# Substitutions in a minibinder against a Tetraselmis DUF1791 protein

The starting design was a 67-residue minibinder whose four helices sat against a largely helical surface of the target, a DUF1791-containing protein from Tetraselmis sp. GSL018 (possibly one domain of it). All structures and binding changes here came from a computational model, and none was measured.

Target sequence: MKNFDINTLFVIACAFLGFCEGSRCGQNWDDEDFLPGGQEHEVIRQLVWHRDSIQRKFDFTDNGVNTYTWSDDGRVADLLKAHVHAMKQRVETRNPIRRRDPLFRALFDHASDLQLSVEDLTNGVKVTESATSECGIAIVQTHAQVVSGFVKYGPPEIRANHDIPRACSLDNVVQNYTEFPPVLLDYA

Starting binder: MTLLLEFAQSGMEELSELYDEFLEENPEFYEGIESGLYDPESENFDPEAFLEFIAEFDDYLFNYYFG

In silico complex, binder last:
Amino acid sequence: MKNFDINTLFVIACAFLGFCEGSRCGQNWDDEDFLPGGQEHEVIRQLVWHRDSIQRKFDFTDNGVNTYTWSDDGRVADLLKAHVHAMKQRVETRNPIRRRDPLFRALFDHASDLQLSVEDLTNGVKVTESATSECGIAIVQTHAQVVSGFVKYGPPEIRANHDIPRACSLDNVVQNYTEFPPVLLDYA
Amino acid sequence: MTLLLEFAQSGMEELSELYDEFLEENPEFYEGIESGLYDPESENFDPEAFLEFIAEFDDYLFNYYFG
Repeated sequence: MKNFDINTLFVIACAFLGFCEGSRCGQNWDDEDFLPGGQEHEVIRQLVWHRDSIQRKFDFTDNGVNTYTWSDDGRVADLLKAHVHAMKQRVETRNPIRRRDPLFRALFDHASDLQLSVEDLTNGVKVTESATSECGIAIVQTHAQVVSGFVKYGPPEIRANHDIPRACSLDNVVQNYTEFPPVLLDYA
Repeated sequence: MTLLLEFAQSGMEELSELYDEFLEENPEFYEGIESGLYDPESENFDPEAFLEFIAEFDDYLFNYYFG
């Protein structure tokens, strides 16, 4: 093969996987046999693939955000519930996802400031997110907007990195010399 | 359902860069490319090896964006 680049791989993958349409070419595949990473990765792949069936809205609150994500497709709704519960557990155990994205790193770094409540709905999931700091509030609000962007725009938004909110990067000059001991400045 | 097929429709330039990095980090796949292991038009085409190659690259993409 003179030039086995990404375009060549894409063409071959389309042709070959098209012959395997349905349940993975009838091989004895499960989520682990064909695509590595187990069930959590497969859930994410399926949600990205089926994103056109996903509906989402959010309402900012004084202390954070309420998000509502649902689908009239019952299988997609079950995947949404599974995914959201897994993400809540990752936040509570500080087990990050999307570490190259500064916004997601900040979310997991501030996990102790966050309160997450997940409620299963008939066809989806409600998440109540709150924080006590101005930075934590901005993080959950910005994150909610970004996830809505994943649903609406798909891969372009998923490929993007998202900056931390301004509230988290605005260091306080007052804090540097009037409210903290000098030792804390050495830790910065 | 693979991230390769999903992402290729809207981001081939970035995928090309990641693909080059993937091959650089996994040089054993160069041997399969040279021998025609992944090319359906080759006498040496191995469908199971091709599926493994696709799966490994898809895992690389997943870990890049979601890891």

Binder residues including Leu4, Leu5, Tyr19, Phe50 and Phe57 covered a hydrophobic stripe running from Ile6 to Leu17 of the target. The binder's Glu6, Glu14 and Asp58 formed salt bridges with target Arg51, Arg159 and Arg45, respectively. At its C-terminus, Phe62 and Phe66 leaned on target Ile44, while the backbone hydrogen-bonded to the target loop at Arg98 and Arg99.

A script chose the substitutions, and each variant was built on and compared with the current lead, initially this design.

## F53W and F66V

Our model suggested that F53W with F66V severely hindered recognition of the target. Binder Phe53 had rested on target Phe4 and Leu9, and binder Phe66 on Ile44, Arg98 and Ile158. The variant could not be placed reliably. Valine is short and a poor helix former, and tryptophan may have been too bulky, so either could have been responsible.

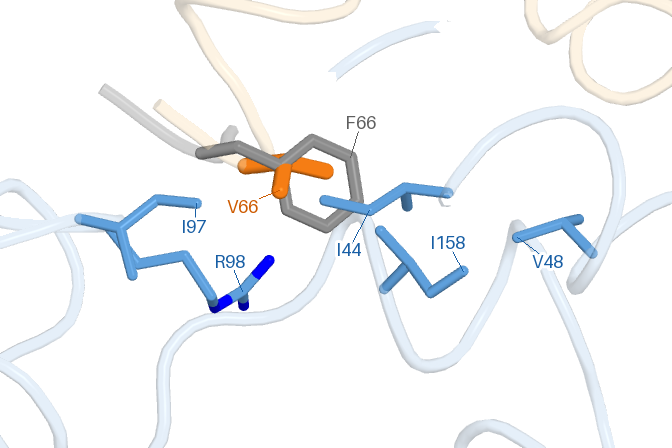
F66V with target Ile44, Val48, Ile97, Arg98 and Ile158; in close-ups the old side chain is gray, the new one orange and target residues blue. The close-ups each come from a single predicted structure, whose polar contacts are dashed; the text goes by what most predictions agree on, which may be fewer bonds.

## F62Y and Y65P

With F62Y and Y65P, the target was predicted to be held far more weakly. Binder Phe62 had nestled against target His41, Ile44 and Arg45, and the backbone of binder Tyr65 had hydrogen-bonded to Arg98. No dependable arrangement emerged. Proline may have distorted the end of helix 4, though burying a new hydroxyl at position 62 could also have been costly.

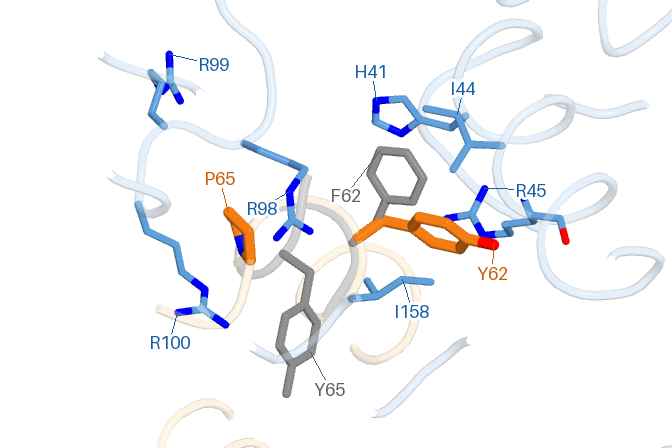
F62Y and Y65P laid onto the earlier pose, with target His41, Ile44, Arg45, Arg98, Arg99, Arg100 and Ile158.

## I33F and F45L

In silico, the affinity of the I33F and F45L variant was on par with the current lead. The ring at binder position 33 extended its contact from target Phe4 to Lys2 and Asn3, and binder Leu45 still reached target Phe16. Binder Tyr38 lost touch with Phe4, however, so gains and losses may have cancelled. The pair was not kept.

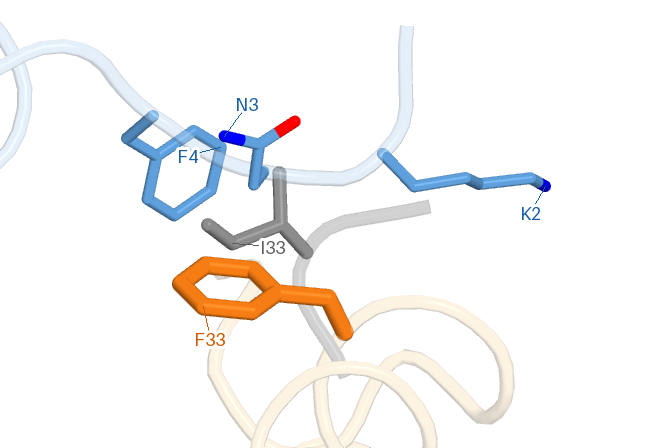
I33F with target Lys2, Asn3 and Phe4.

## D39P and A55E

When D39P and A55E were introduced, predicted binding was essentially unchanged. Binder Pro39 found target Phe4, where the aspartate had lacked a steady partner, while Glu55 gave up alanine's glancing contact with target Phe34, Leu35 and Pro36. Both positions looked peripheral, and the starting design remained the current lead.

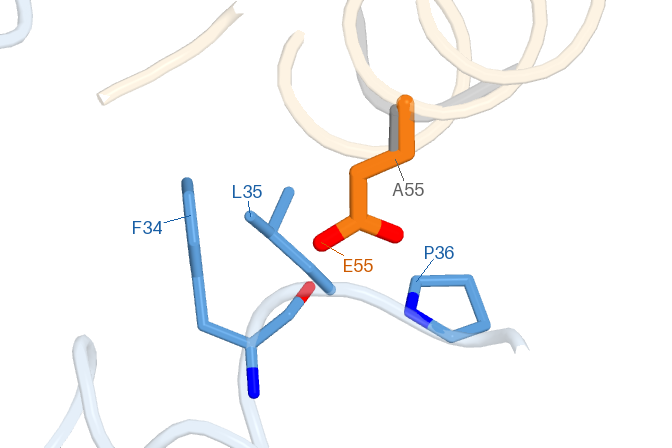
A55E with target Phe34, Leu35 and Pro36.

## F57L and F66Y

The model indicated that F57L with F66Y greatly impaired recognition. Binder Phe57 had covered target Ile6 and Leu9, and leucine offers less surface for that job. Tyrosine kept the ring at binder position 66 but added a hydroxyl near the target's isoleucines. With no trustworthy complex to inspect, either explanation remained possible.

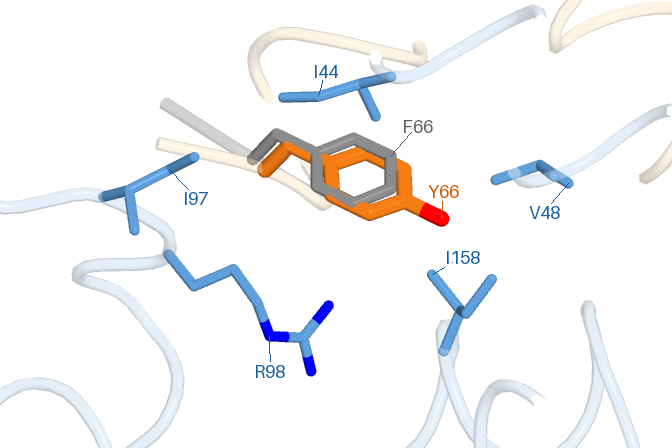
F66Y laid onto the earlier pose, with target Ile44, Val48, Ile97, Arg98 and Ile158.

## L3V and P47W

With L3V and P47W, the target was expected to be held about equally tightly. Binder Leu3 had grazed target Arg45 and binder Pro47 had sat on Phe16, but neither replacement made a steady contact. The binder also took up a different pose, so this said little about tolerance in the original one. Neither substitution was carried forward.

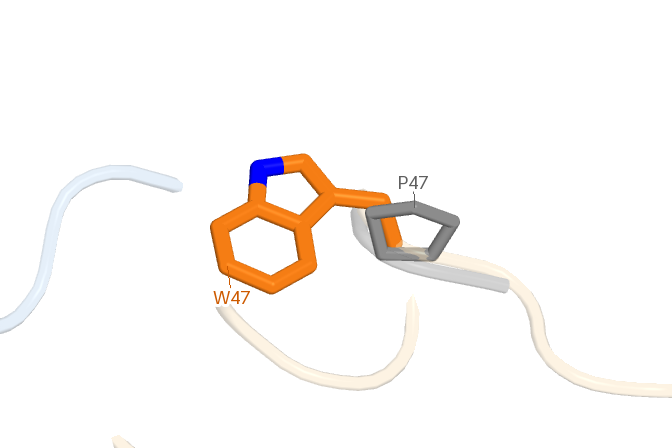
P47W with the old binder laid onto the new pose and no target residue close enough to draw.

## A55G and F66L

The computed affinity of the A55G and F66L variant fell far below that of the current lead, and its placement was uncertain. Binder Ala55 had only brushed the target, but glycine could have loosened helix 4. Leucine, although hydrophobic, may not have matched the flat ring of binder Phe66 against target Ile44 and Ile158.

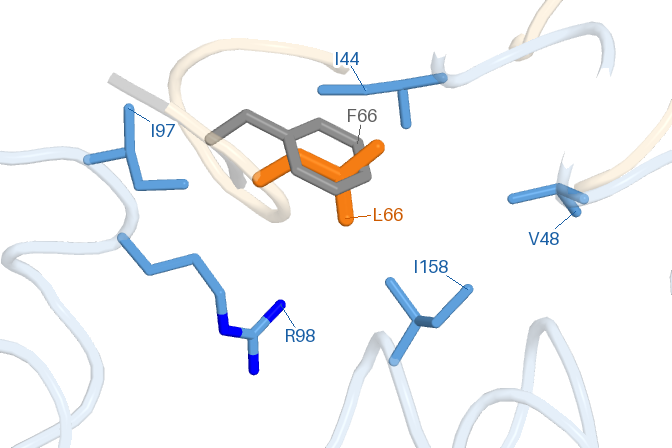
F66L with target Ile44, Val48, Ile97, Arg98 and Ile158.

## D20E

Introducing D20E left modelled binding much as it was. Neither acid at binder position 20 engaged the target steadily, which fitted the outcome. Binder Pro47 lost its contact with target Phe16 at no apparent cost, and the current lead stayed the same.

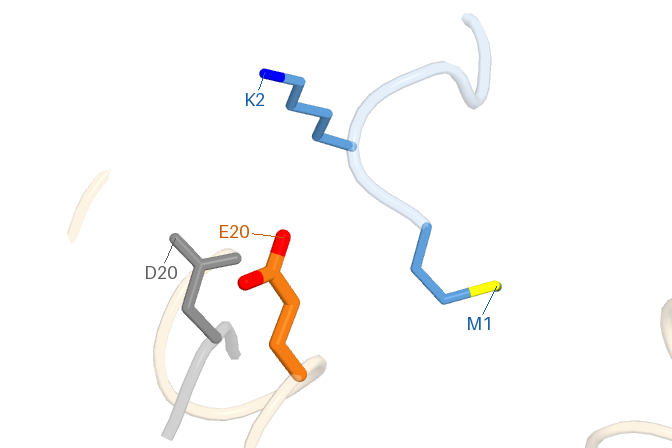
D20E with target Met1 and Lys2.

## F50Y and F66L

Our model suggested that F50Y with F66L sharply reduced recognition. Binder Phe50 had lain among target Leu9, Ile12, Ala13 and Phe16, a nonpolar setting with little to offer a hydroxyl. The variant had no convincing binding mode, but neither had the earlier one carrying F66L, so the loss could not be pinned on Tyr50.

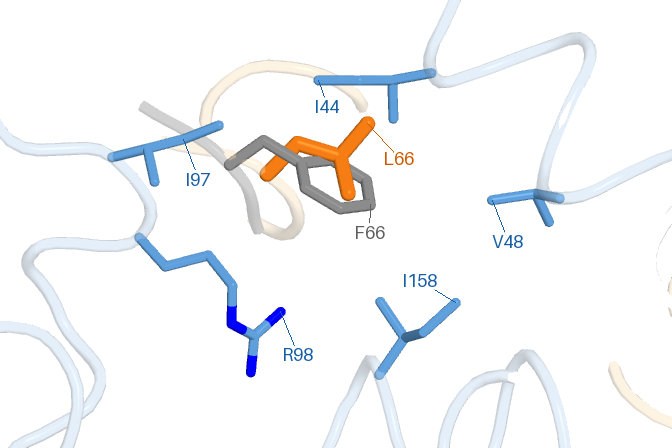
F66L laid onto the earlier pose, with target Ile44, Val48, Ile97, Arg98 and Ile158.

## G11P

With G11P, the predicted hold on the target was about as tight as before. Proline, like glycine, only skimmed target Arg159. Among other shifts, binder Ser10 lost its backbone hydrogen bond to that arginine, while binder Thr2 picked up target Leu35. The loop seemed to tolerate stiffening, but the variant was not adopted.

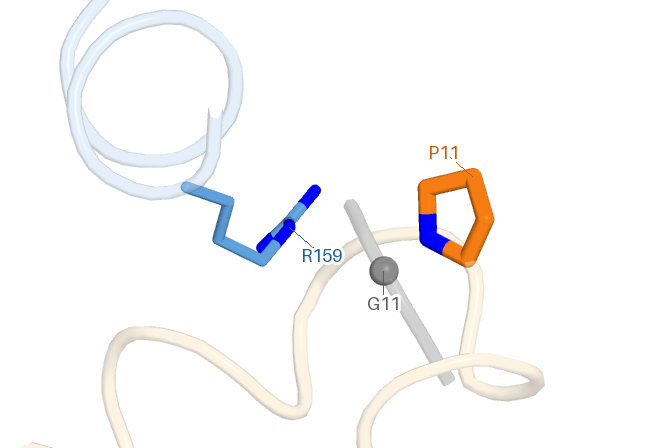
G11P with target Arg159.

## P40K and F66I

In silico, affinity declined for the P40K and F66I variant. Binder Pro40 had leaned on target Ile12, an unpromising partner for a charged lysine, and β-branched isoleucine differs in shape from the ring at binder position 66. Either could have mattered, but the modelled complex was too uncertain to supply new contacts.

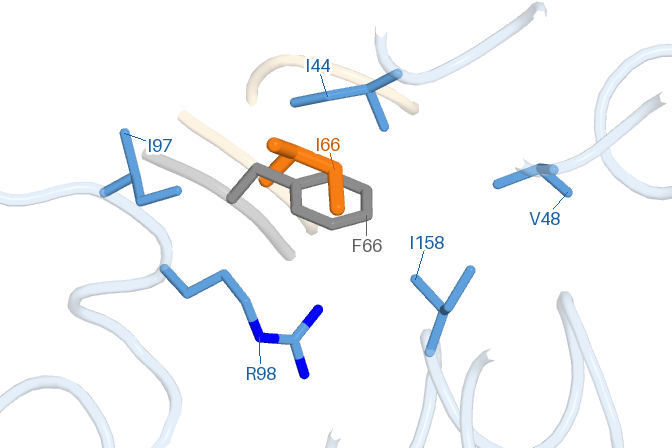
F66I with target Ile44, Val48, Ile97, Arg98 and Ile158.

## L51G and F66V

When L51G and F66V were introduced, predicted binding weakened greatly. Binder Leu51 had touched target Phe16, Trp29 and Phe34, and glycine removed that side chain altogether. Both substitutions shed hydrophobic surface and lowered helix propensity, which may explain why no reliable pose was found. The starting design was still the current lead.

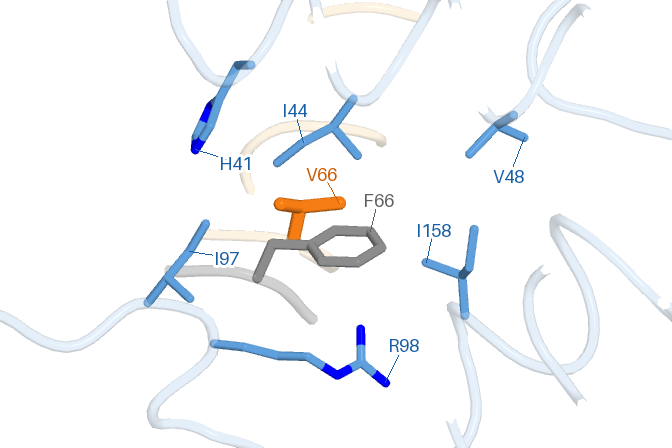
F66V with target His41, Ile44, Val48, Ile97, Arg98 and Ile158.

## A8S and A55E

The model suggested that A8S with A55E had little effect on recognition. Binder Ser8 lost alanine's contact with target Phe10, while binder Glu55 formed a salt bridge with Arg24. That pairing came in a different pose and had not appeared when A55E accompanied D39P, so it probably depended on the rearrangement. The variant was set aside.

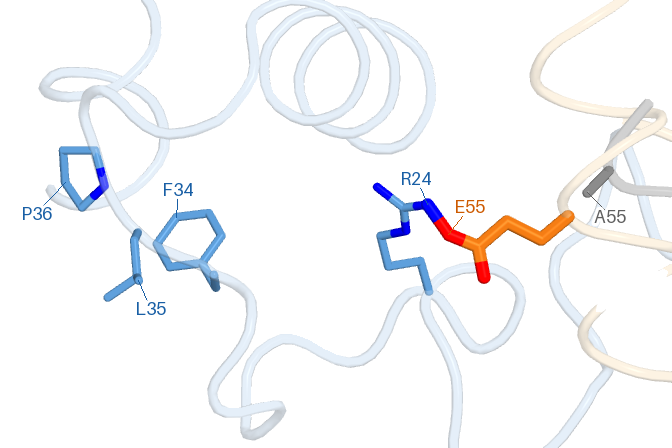
A55E with target Arg24, Phe34, Leu35 and Pro36.

## M12S and S16D

With M12S and S16D, the target was predicted to be held more tightly. Binder Met12 had lain against target Ile6 and Phe10, whereas Ser12 met Arg159. Binder Asp16 kept only a trace of the serine's contact with Ile6. Elsewhere, binder Gln9 reached Phe10, Leu5 reached target Trp49, and Asp59 formed a salt bridge with target Arg45.

A small polar residue may have let the loop settle toward Arg159, but the effects of the two substitutions could not be separated. This variant became the current lead.

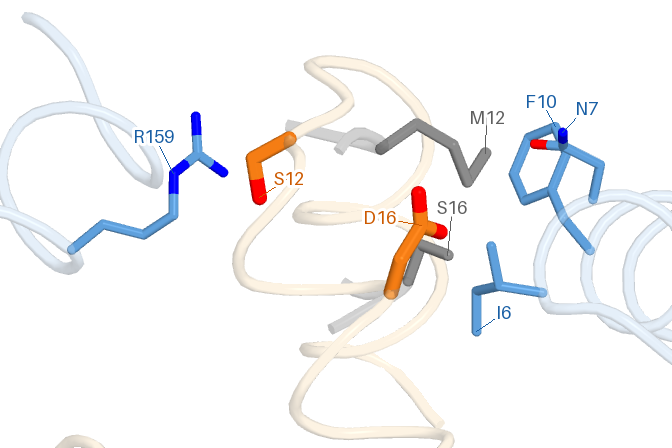
M12S and S16D with target Ile6, Asn7, Phe10 and Arg159.

## F57I and D59Q

The computed affinity of the F57I and D59Q variant declined relative to the current lead. Binder position 57 moved from target Ile6 and Leu9 to Phe10. Binder Gln59 traded the salt bridge with target Arg45 for hydrogen bonds to His41, Arg45 and the backbone of Gly37, while binder Ile33 and Tyr38 let go of target Phe4. The new bonds apparently did not repay the lost charge pairing and hydrophobic contact, and the pair was dropped.

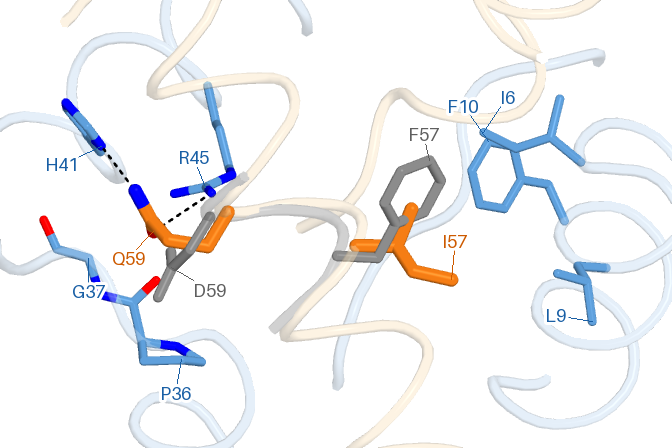
D59Q and F57I with target Ile6, Leu9, Phe10, Pro36, Gly37, His41 and Arg45.

## S10Y

When S10Y was introduced into the current lead, predicted binding improved. Binder Ser10 had offered a hydrogen bond to target Arg159. Tyrosine laid its ring against target Pro155 and Pro156, hydrogen-bonded to Arg51, and held Arg159 through its backbone.

Aromatic rings stack well on prolines, and tyrosine can present a polar tip at the same time, which probably suited this patch. The gain came despite the loss of the salt bridge from binder Asp59, and S10Y was carried forward.

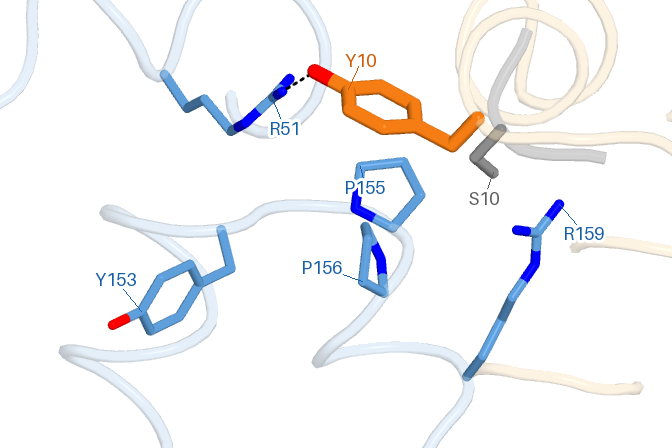
S10Y with target Arg51, Tyr153, Pro155, Pro156 and Arg159.

## L4F and G11P

Our model suggested that L4F with G11P enhanced recognition of the target. Binder Phe4 kept leucine's contacts with target Ile6 and Leu9 and added Phe10. Binder Pro11 gave up glycine's backbone hydrogen bond to target Arg159, and binder Glu14 lost its salt bridge there, but Ser12 gained a hydrogen bond to that arginine.

G11P alone had been neutral, which hinted that the larger ring mattered. That test preceded the changes at binder positions 10 and 12, however, so proline may also have contributed. Both substitutions were kept.

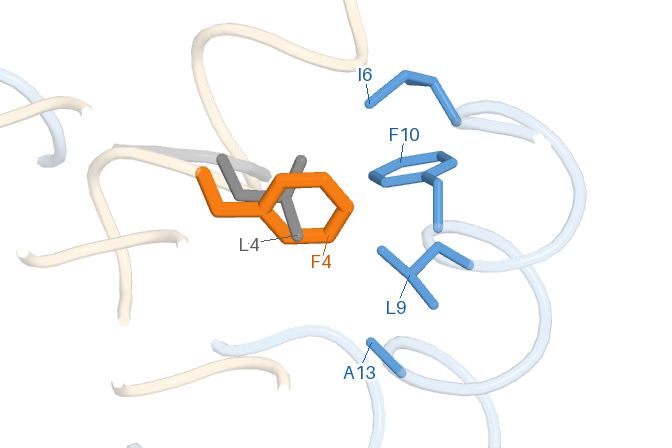
L4F with target Ile6, Leu9, Phe10 and Ala13.

## The resulting design and the target's preferences

The best design overall carried L4F, S10Y, G11P, M12S and S16D. Its predicted binding was far better than that of the start, and its interface was modelled with confidence.

Final binder: MTLFLEFAQYPSEELDELYDEFLEENPEFYEGIESGLYDPESENFDPEAFLEFIAEFDDYLFNYYFG

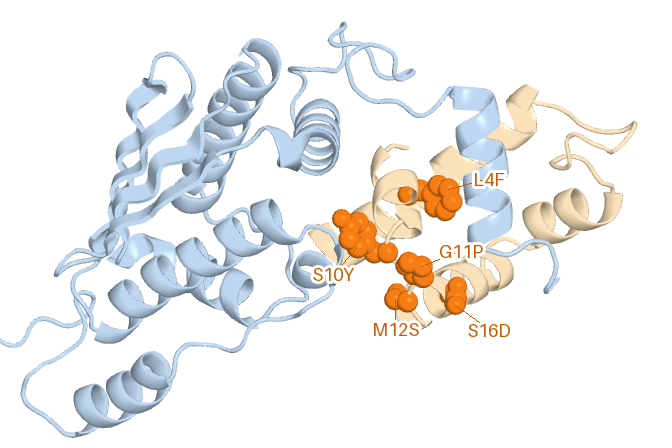
The whole final complex, with the target pale blue, the binder pale orange and the side chains that differ from the start as orange spheres.

The predictions favored generous hydrophobic cover of the target helix from Ile6 to Phe16, supplied by binder Phe4, Leu5, Tyr19, Phe50, Phe53 and Phe57. Beside target Pro155, Pro156 and Arg51, they favored tyrosine at binder position 10, the only gain traced to a single substitution. A small polar residue at binder position 12 appeared to suit Arg159, and acids at positions 6, 58 and 59 complemented target Arg51 and Arg45.

They also favored leaving the binder's C-terminus intact, with Phe62 and Phe66 against target Ile44 and the backbone paired with Arg98 and Arg99. Every variant replacing Phe66, whether with valine, leucine, isoleucine or tyrosine, lost predicted binding. Each carried a second substitution, so a need for phenylalanine there remained an inference, though a consistent one.

The changes tried at binder positions 20, 33, 39 and 45 made little difference. On these predictions, the things to avoid were trimming or hydroxylating the phenylalanines of helix 4 and putting glycine or proline into that helix.